Student: What surface does the nanobody cover on our target, a DUF1657 domain-containing protein from Caldanaerobius?

The target sequence is: MTVKSDLEKAKIAAQSALANYADFGNKTEDQMAKQMFKQMEQDMQRHIDMLNNRLNYLNQKNELNQMQAAQQQQQQQQAKAQIKNNVLKD

The starting nanobody is: QVQLVESGGGLVQPGRSLRLSCAASGYSLDDRLVAWYRQAPGKQRELVASILNEGFTNYADSVKGRFTISRDNGKNTVYLQMNSLKPEDTAVYYCNVGSYDYWGQGTQVTVSS

This is the structural model for those sequences.
């Protein structure tokens, strides 16, 4: 939860930076600055990709954990029902 | 394989409109900066418009108020609506995902003078 929230905040920051660098690079007439902002834009895209990959992994892991928890809860309910039936046979 | 396919170009009279489409396959455009560039004969390729998402769009001064970039994430497609076309808009228009240097094949737009 906290890790996922931090990753989401980092992604928003990277998106904002990417958009700004793209805009700065398009508007400046300084060729050296143009090249610098283009590189910085590409750097932010790589950051967004890394963050998305990690967020996707965490989402998939969370879905698996939820499926496993539901299966364990179902198995525990079945085990409780079996124990209850054994006690009542008497 | 990643592909960007532009469409919607053609020959039109000044003052008319066209809508260009850039459809991606094998690659999601979500969270990507997608741009339209154009190149007229003998000139360098220039940025026309770009979109990262609804809150982050950018336009060349020469097209502001006439062109609108948008995206449809459900169709993995970016559009360029070109209104009030002028002969100076004549060029090959390219779709680009700049961060990974992905380019489409280009679509010709000719505005007869």
């Amino acid at each position: 939860m906290t890790v996922k929230s931090d990753l989401e905040k980092a992604k928003i920051a990277a998106q904002s930076a990417l958009a700004n660098y793209a805009d700065f690079g398009n508007k400046t007439e300084d060729q050296m600055a143009k090249q610098m902002f283009k590189q910085m834009e590409q750097d932010m895209q790589r950051h967004i990709d890394m963050l998305n990959n990690r967020l996707n992994y965490l989402n998939q892991k969370n879905e698996l954990n939820q499926m496993q928890a539901a299966q364990q809860q179902q198995q525990q309910q079945q085990a409780k029902a079996q124990i209850k039936n054994n006690v009542l046979k008497d | 394989q990643v592909q960007l396919v532009e469409s919607g170009g053609g020959l039109v009279q000044p003052g008319r409109s066209l809508r260009l489409s850039c459809a991606a396959s094998g690659y999601s455009l979500d969270d990507r900066l997608v741009a339209w560039y154009r190149q007229a004969p003998g000139k360098q390729r220039e940025l026309v418009a770009s979109i990262l998402n609804e809150g982050f769009t950018n336009y060349a001064d020469s097209v502001k108020g006439r062109f609108t970039i948008s995206r449809d994430n459900g169709k993995n497609t970016v559009y360029l609506q070109m209104n009030s076309l002028k002969p100076e808009d004549t060029a090959v228009y390219y779709c680009n995902v700049g961060s990974y240097d992905y380019w489409g094949q280009g679509t010709q737009v000719t505005v007869s003078s």

Tutor: It covers a helical face, with target L18 and A19 amid polar residues such as K11, Q15, D23, Q45 and D49. Numbering is sequential along each chain, without an antibody scheme. Every structure and binding outcome here is computed rather than measured.

Student: The first round changes the nanobody's R to S at position 32, F to Y at 56 and S to V at 99, one substitution in each CDR. What happens?

Tutor: Predicted affinity decreases, and no reliable binding pose emerges. Originally, R32 forms a salt bridge with target D49, F56 lies against Q15, S16 and A19, and S99 hydrogen-bonds to Q45. Serine cannot make that bridge, nor valine that side-chain bond, but their effects are not separated here.

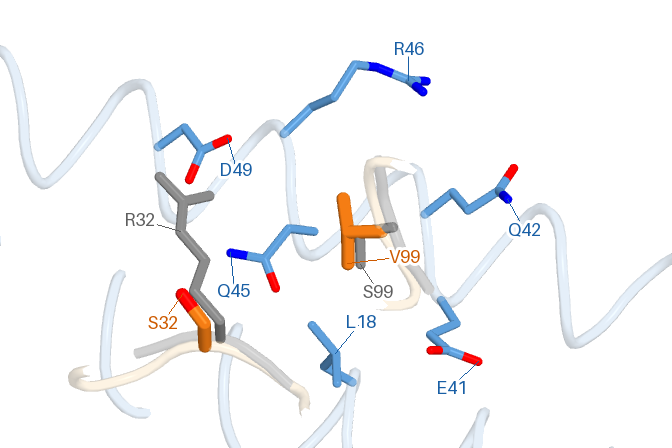
S to V at 99 and R to S at 32, laid onto the earlier pose near target Q45 and D49, with old side chains gray, new ones orange and target residues blue. Each close-up shows one of several predicted models, with close polar atoms joined by dashes; the description keeps to bonds found in a majority of the models.

Student: What about T to I at position 57, in CDR2?

Tutor: The calculation favors it, making this the running best. Neither residue keeps steady contact with the target, though binder S99 gains a backbone hydrogen bond to target E41. Any benefit seems indirect, and the contacts do not reveal its cause.

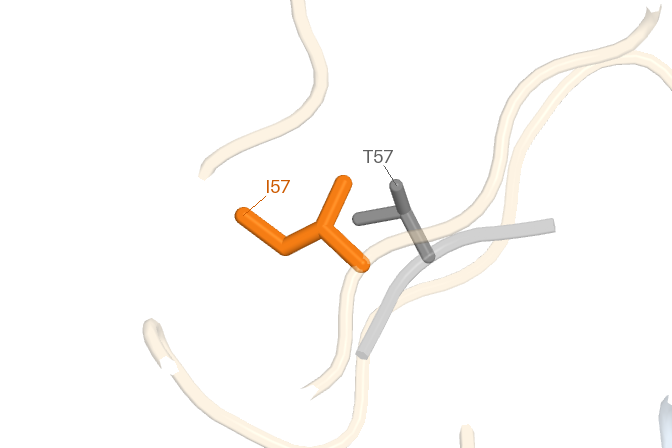
T to I at 57, with no target residue close enough to draw.

Student: Next come L to I at position 52, F to I at 56 and Y to P at 100.

Tutor: They bring a large predicted loss, with no trustworthy pose. Binder L52 and F56 had rested against target Q15, while Y100 hydrogen-bonded to D49. Proline removes that hydroxyl and constrains CDR3, and isoleucine branches close to the backbone. Any of these could matter.

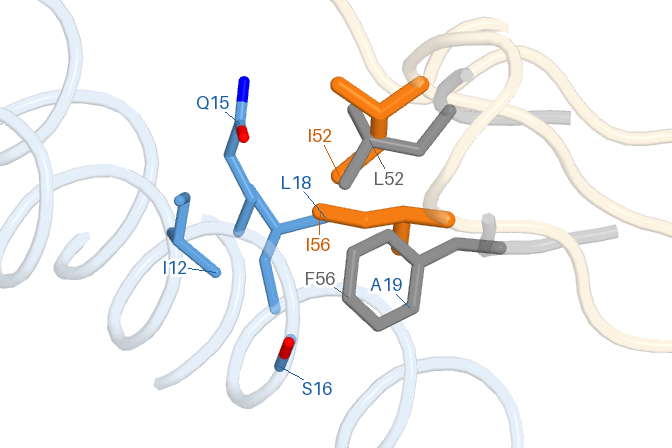
F to I at 56 and L to I at 52, near target Q15, S16 and A19.

Student: And F to N at position 56 with G to R at 98, in CDR3?

Tutor: Predicted affinity increases greatly, and both carry forward. Binder R98 keeps glycine's backbone hydrogen bond to target K38 and adds a salt bridge with E41, despite K38's positive charge nearby. The smaller N56 retains only the A19 contact. Elsewhere, binder N53 gains a hydrogen bond to Q15 and N58 settles against D23, while S99 loses its bonds to E41 and Q42. The credit belongs to the pair.

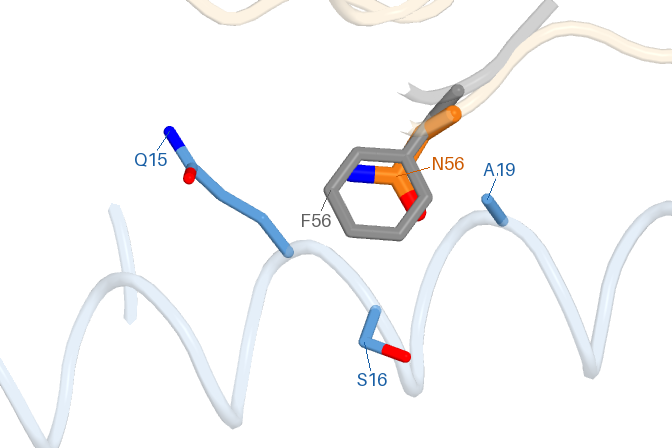
F to N at 56, beside target Q15, S16 and A19.

Student: How does N to Q at position 53, in CDR2, fare?

Tutor: It is predicted to destabilize the complex. The longer amide still hydrogen-bonds to target Q15, and binder L52 gains contact with L18, so the contacts leave the loss unexplained. N53 stays.

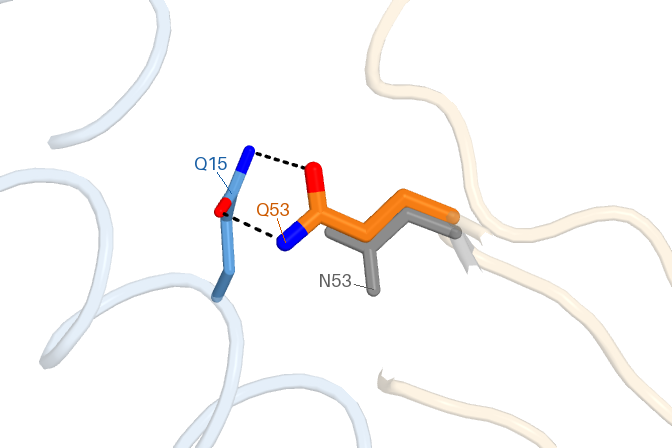
N to Q at 53, beside target Q15.

Student: Suppose we change L to R at position 33, in CDR1, and N to L at 58, in CDR2?

Tutor: That pair is strongly disfavored by the calculation, which finds no dependable pose. Binder L33 had met target L18, and N58 had met D23. Placing a charge against leucine and a hydrocarbon against aspartate plausibly mismatches both sites.

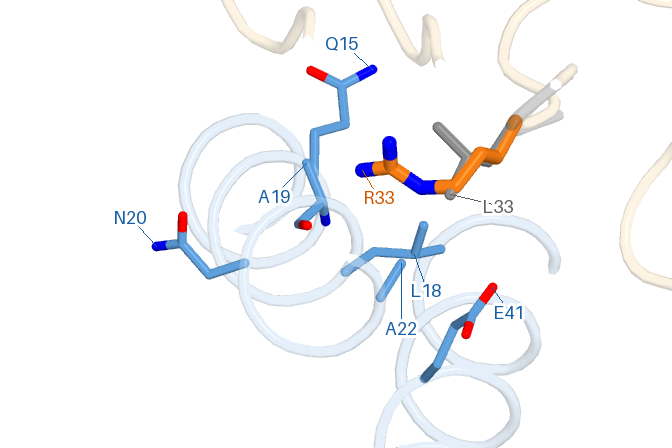
L to R at 33, laid onto the earlier pose near target L18, A19 and A22.

Student: What does G to A at position 55, in CDR2, do?

Tutor: Predicted affinity is essentially unchanged. Neither residue steadily touches the target, so the added methyl seems tolerated. The running best keeps glycine.

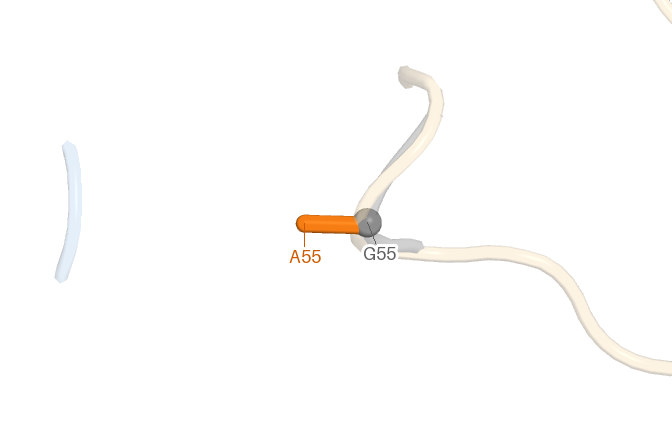
G to A at 55, with no target residue within drawing range.

Student: Now take D to E at position 31 and L to M at 33, both in CDR1.

Tutor: The predicted loss is large. Binder D31 forms a salt bridge with target K11, hydrogen-bonds to Q15 and N52, makes a backbone bond to Q45 and touches I48. Glutamate keeps only the K11 and N52 interactions, although M33 extends beyond L18 to A19 and A22. Binder S99 also loses its bond to Q45. Longer side chains may disturb a close fit.

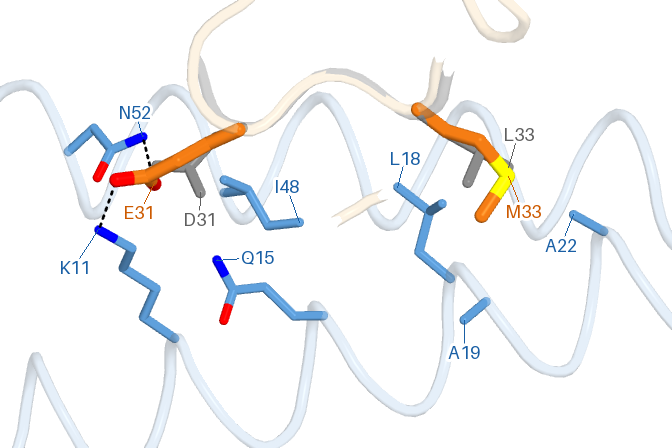
D to E at 31 and L to M at 33, near target K11, Q15, L18 and N52.

Student: What about N to I at position 56 alone?

Tutor: Predicted affinity decreases. Isoleucine touches target Q15 instead of A19, and binder N58 loses contact with D23. I infer that asparagine seats this stretch of CDR2 better.

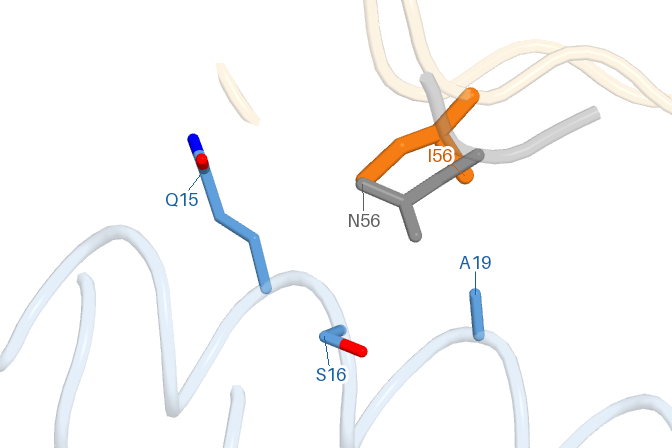
N to I at 56, near target Q15, S16 and A19.

Student: The next round combines G to A at position 55, S to A at 99 and Y to D at 100.

Tutor: This is predicted to stabilize the complex, and all three enter the running best. Binder A99 still lies against target Q45 without serine's hydrogen bond. D100 gives up tyrosine's bond to D49 and, like A55, has no steady target contact. Since A55 alone changed little, the CDR3 substitutions are likelier contributors, but the contacts do not explain the gain.

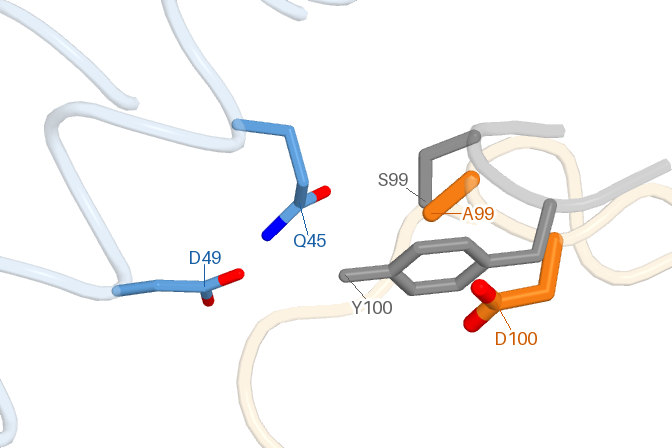
S to A at 99 and Y to D at 100, near target Q45 and D49.

Student: And N to S at both positions 56 and 58?

Tutor: The calculation disfavors them. The asparagines rest against target A19 and D23, respectively, whereas the serines only graze those partners. Serine is probably too short at one or both sites.

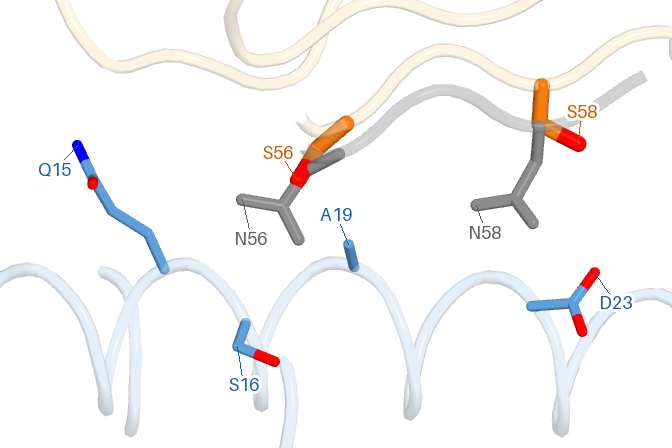
N to S at 56 and 58, near target A19 and D23.

Student: What follows from A to E at position 99?

Tutor: Predicted affinity falls sharply, and the pose becomes uncertain. Alanine had fitted against target Q45. Glutamate adds bulk and negative charge to a region flanked by target E41 and D49, so crowding or repulsion could be responsible.

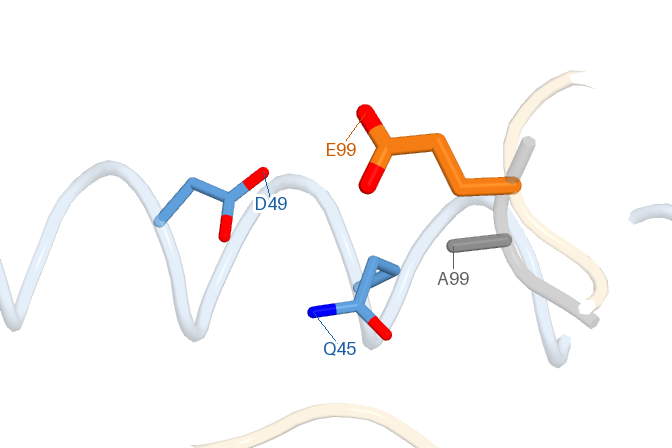
A to E at 99, laid onto the earlier pose near target Q45 and D49.

Student: Consider D to Q at position 31, N to H at 56 and R to V at 98.

Tutor: Together they are predicted to destabilize the complex greatly. Binder Q31 reduces the salt bridge with target K11 to a hydrogen bond, and V98 loses the bridge to E41. H56 gains a hydrogen bond to S16, while N58 leaves D23. The lost charge pairs are plausible causes, though neither is isolated.

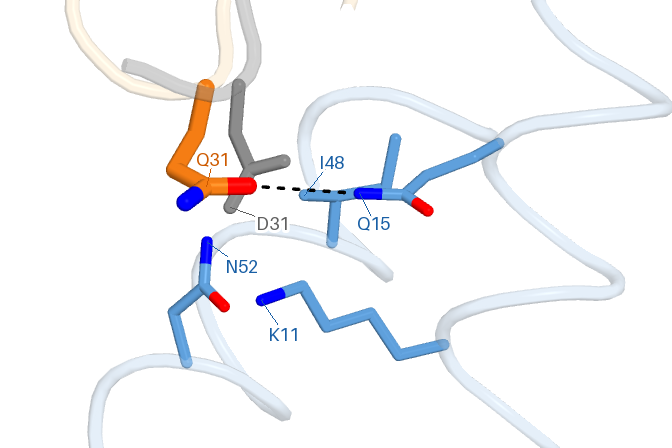
D to Q at 31, near target K11, Q15, I48 and N52.

Student: How about R to K at position 32 with L to Y at 33?

Tutor: The result is a large predicted loss. Lysine preserves the salt bridge to target D49 but drops arginine's contact with Q45, while tyrosine touches A22 as well as L18. Binder D31, L47 and N58 lose contact with I48, N26 and D23, respectively, suggesting that the nanobody sits differently.

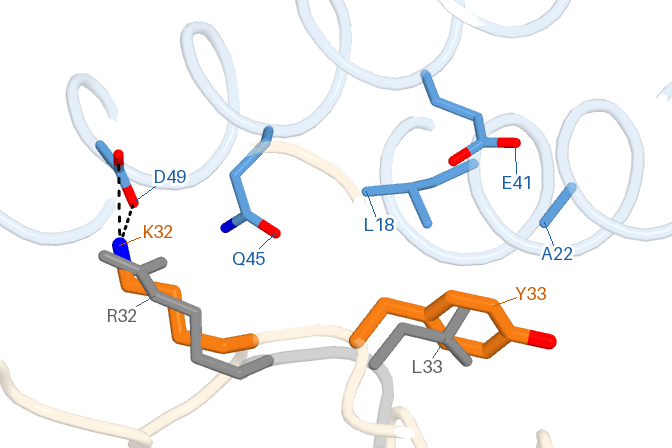
L to Y at 33 and R to K at 32, near target L18, A22, Q45 and D49.

Student: And L to W at position 33 with N to Q at 53?

Tutor: Predicted affinity drops steeply, with no credible pose. The replaced residues had met target L18 and Q15. Q53 alone gave a milder loss in an earlier design, so I suspect tryptophan adds trouble by crowding the L18 site.

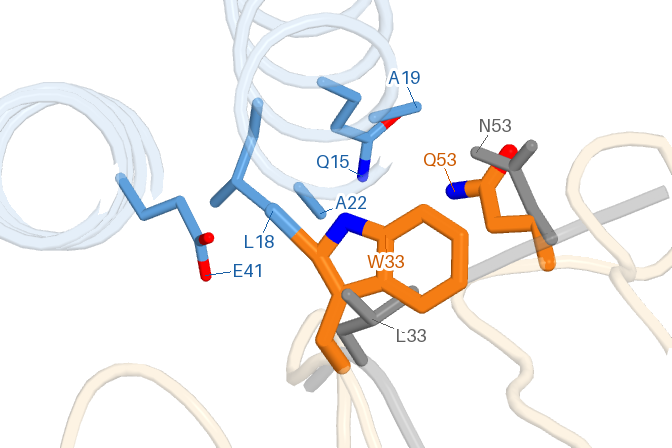
L to W at 33 and N to Q at 53, near target Q15, L18 and A22.

Student: What happens with N to F at position 56 and A to L at 99?

Tutor: The calculation strongly disfavors this pair. Phenylalanine regains target Q15 and S16 alongside A19, and leucine reaches E41 and Q42 as well as Q45. Broader contact need not mean a better fit, though these contacts do not identify the problem.

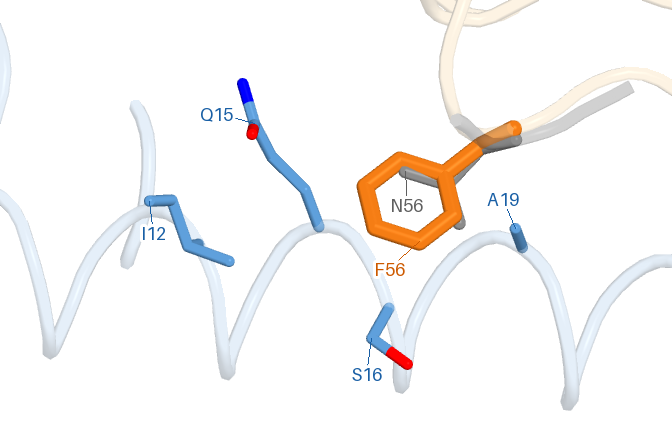
N to F at 56, near target I12, Q15, S16 and A19.

Student: Next are D to I at position 31 and N to K at 58.

Tutor: They give a predicted loss. Binder I31 keeps the backbone bond to target Q45 and touches I48, D49 and N52, but cannot make aspartate's salt bridge or side-chain hydrogen bonds. K58 still touches D23 without forming a salt bridge, so it apparently offers little compensation.

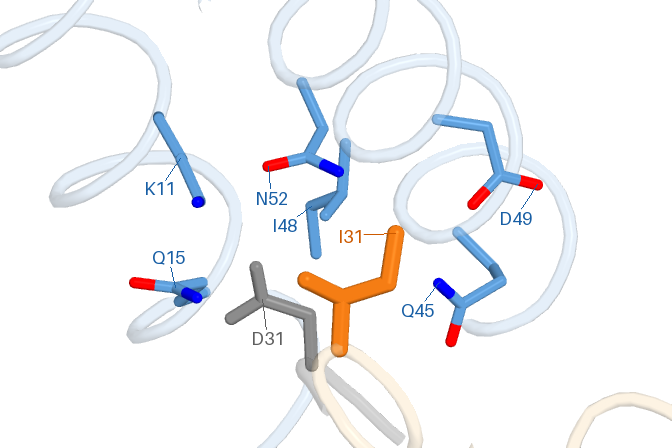
D to I at 31, near target K11, Q15, I48 and N52.

Student: What does R to S at position 32 do by itself?

Tutor: It is predicted to destabilize the complex severely, leaving no reliable pose. Serine lacks the charge to pair with target D49 and arginine's long reach along Q45. This lone substitution points to binder R32 as an anchor.

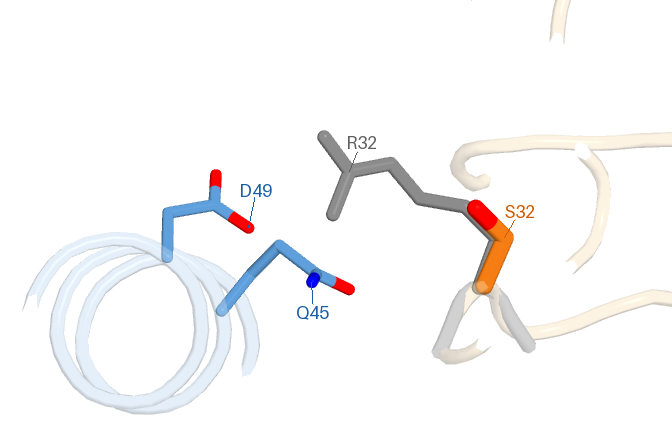
R to S at 32, laid onto the earlier pose near target Q45 and D49.

Student: And R to H at position 98?

Tutor: Predicted affinity stays about level, so arginine remains. Histidine trades the salt bridge with target E41 for hydrogen bonds to E41 and N26, touches A22 and bonds to K38 through the backbone. It also avoids arginine's like-charge encounter with K38. These changes may roughly balance.

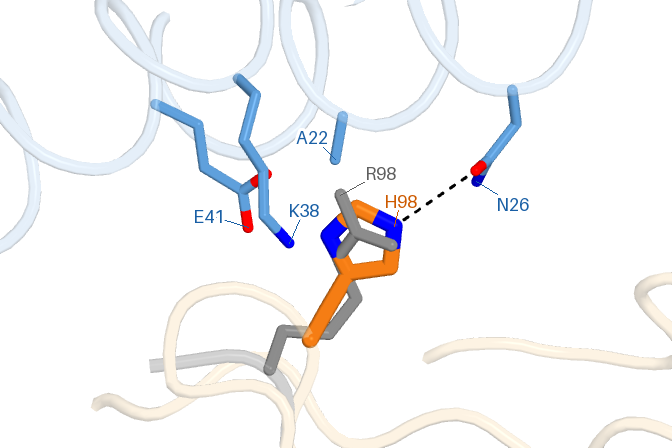
R to H at 98, among target A22, N26, K38 and E41.

Student: Which design is best overall?

Tutor: The one carrying A55, N56, I57, R98, A99 and D100. It shows a large predicted gain over the start, with a confidently modelled interface.

Its sequence is: QVQLVESGGGLVQPGRSLRLSCAASGYSLDDRLVAWYRQAPGKQRELVASILNEANINYADSVKGRFTISRDNGKNTVYLQMNSLKPEDTAVYYCNVRADDYWGQGTQVTVSS

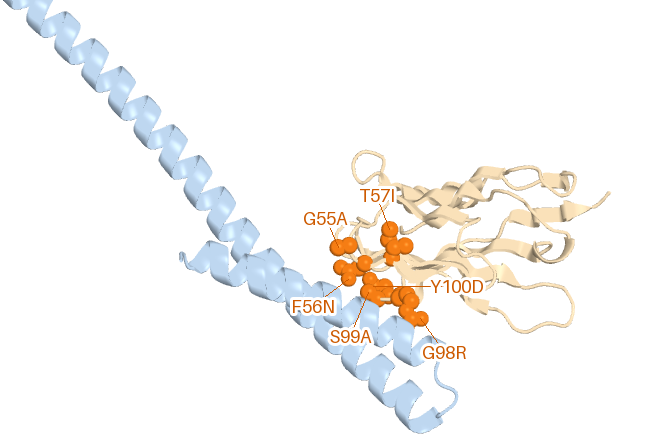
The final complex, with the target pale blue, the binder pale orange and side chains that differ from the start as orange spheres.

Student: So what does this target want from a binder?

Tutor: The predictions favor a CDR1 with short, acidic D31 among target K11, Q15 and N52, long, basic R32 against Q45 and D49, and moderately sized, nonpolar L33 against L18. In CDR2, they favor keeping L52 and N53 at Q15, with compact amides at 56 and 58 facing A19 and D23. Framework L47 adds contact with N26. In CDR3, they favor arginine or histidine at 98 to engage E41, and a small residue at 99 against Q45.

They argue against shortening binder 32 to serine, lengthening 53 to glutamine, or placing isoleucine at 56 or glutamate at 99. Replacing D31, enlarging L33 and putting leucine at 99 also look unfavorable, though that evidence comes only from combined substitutions.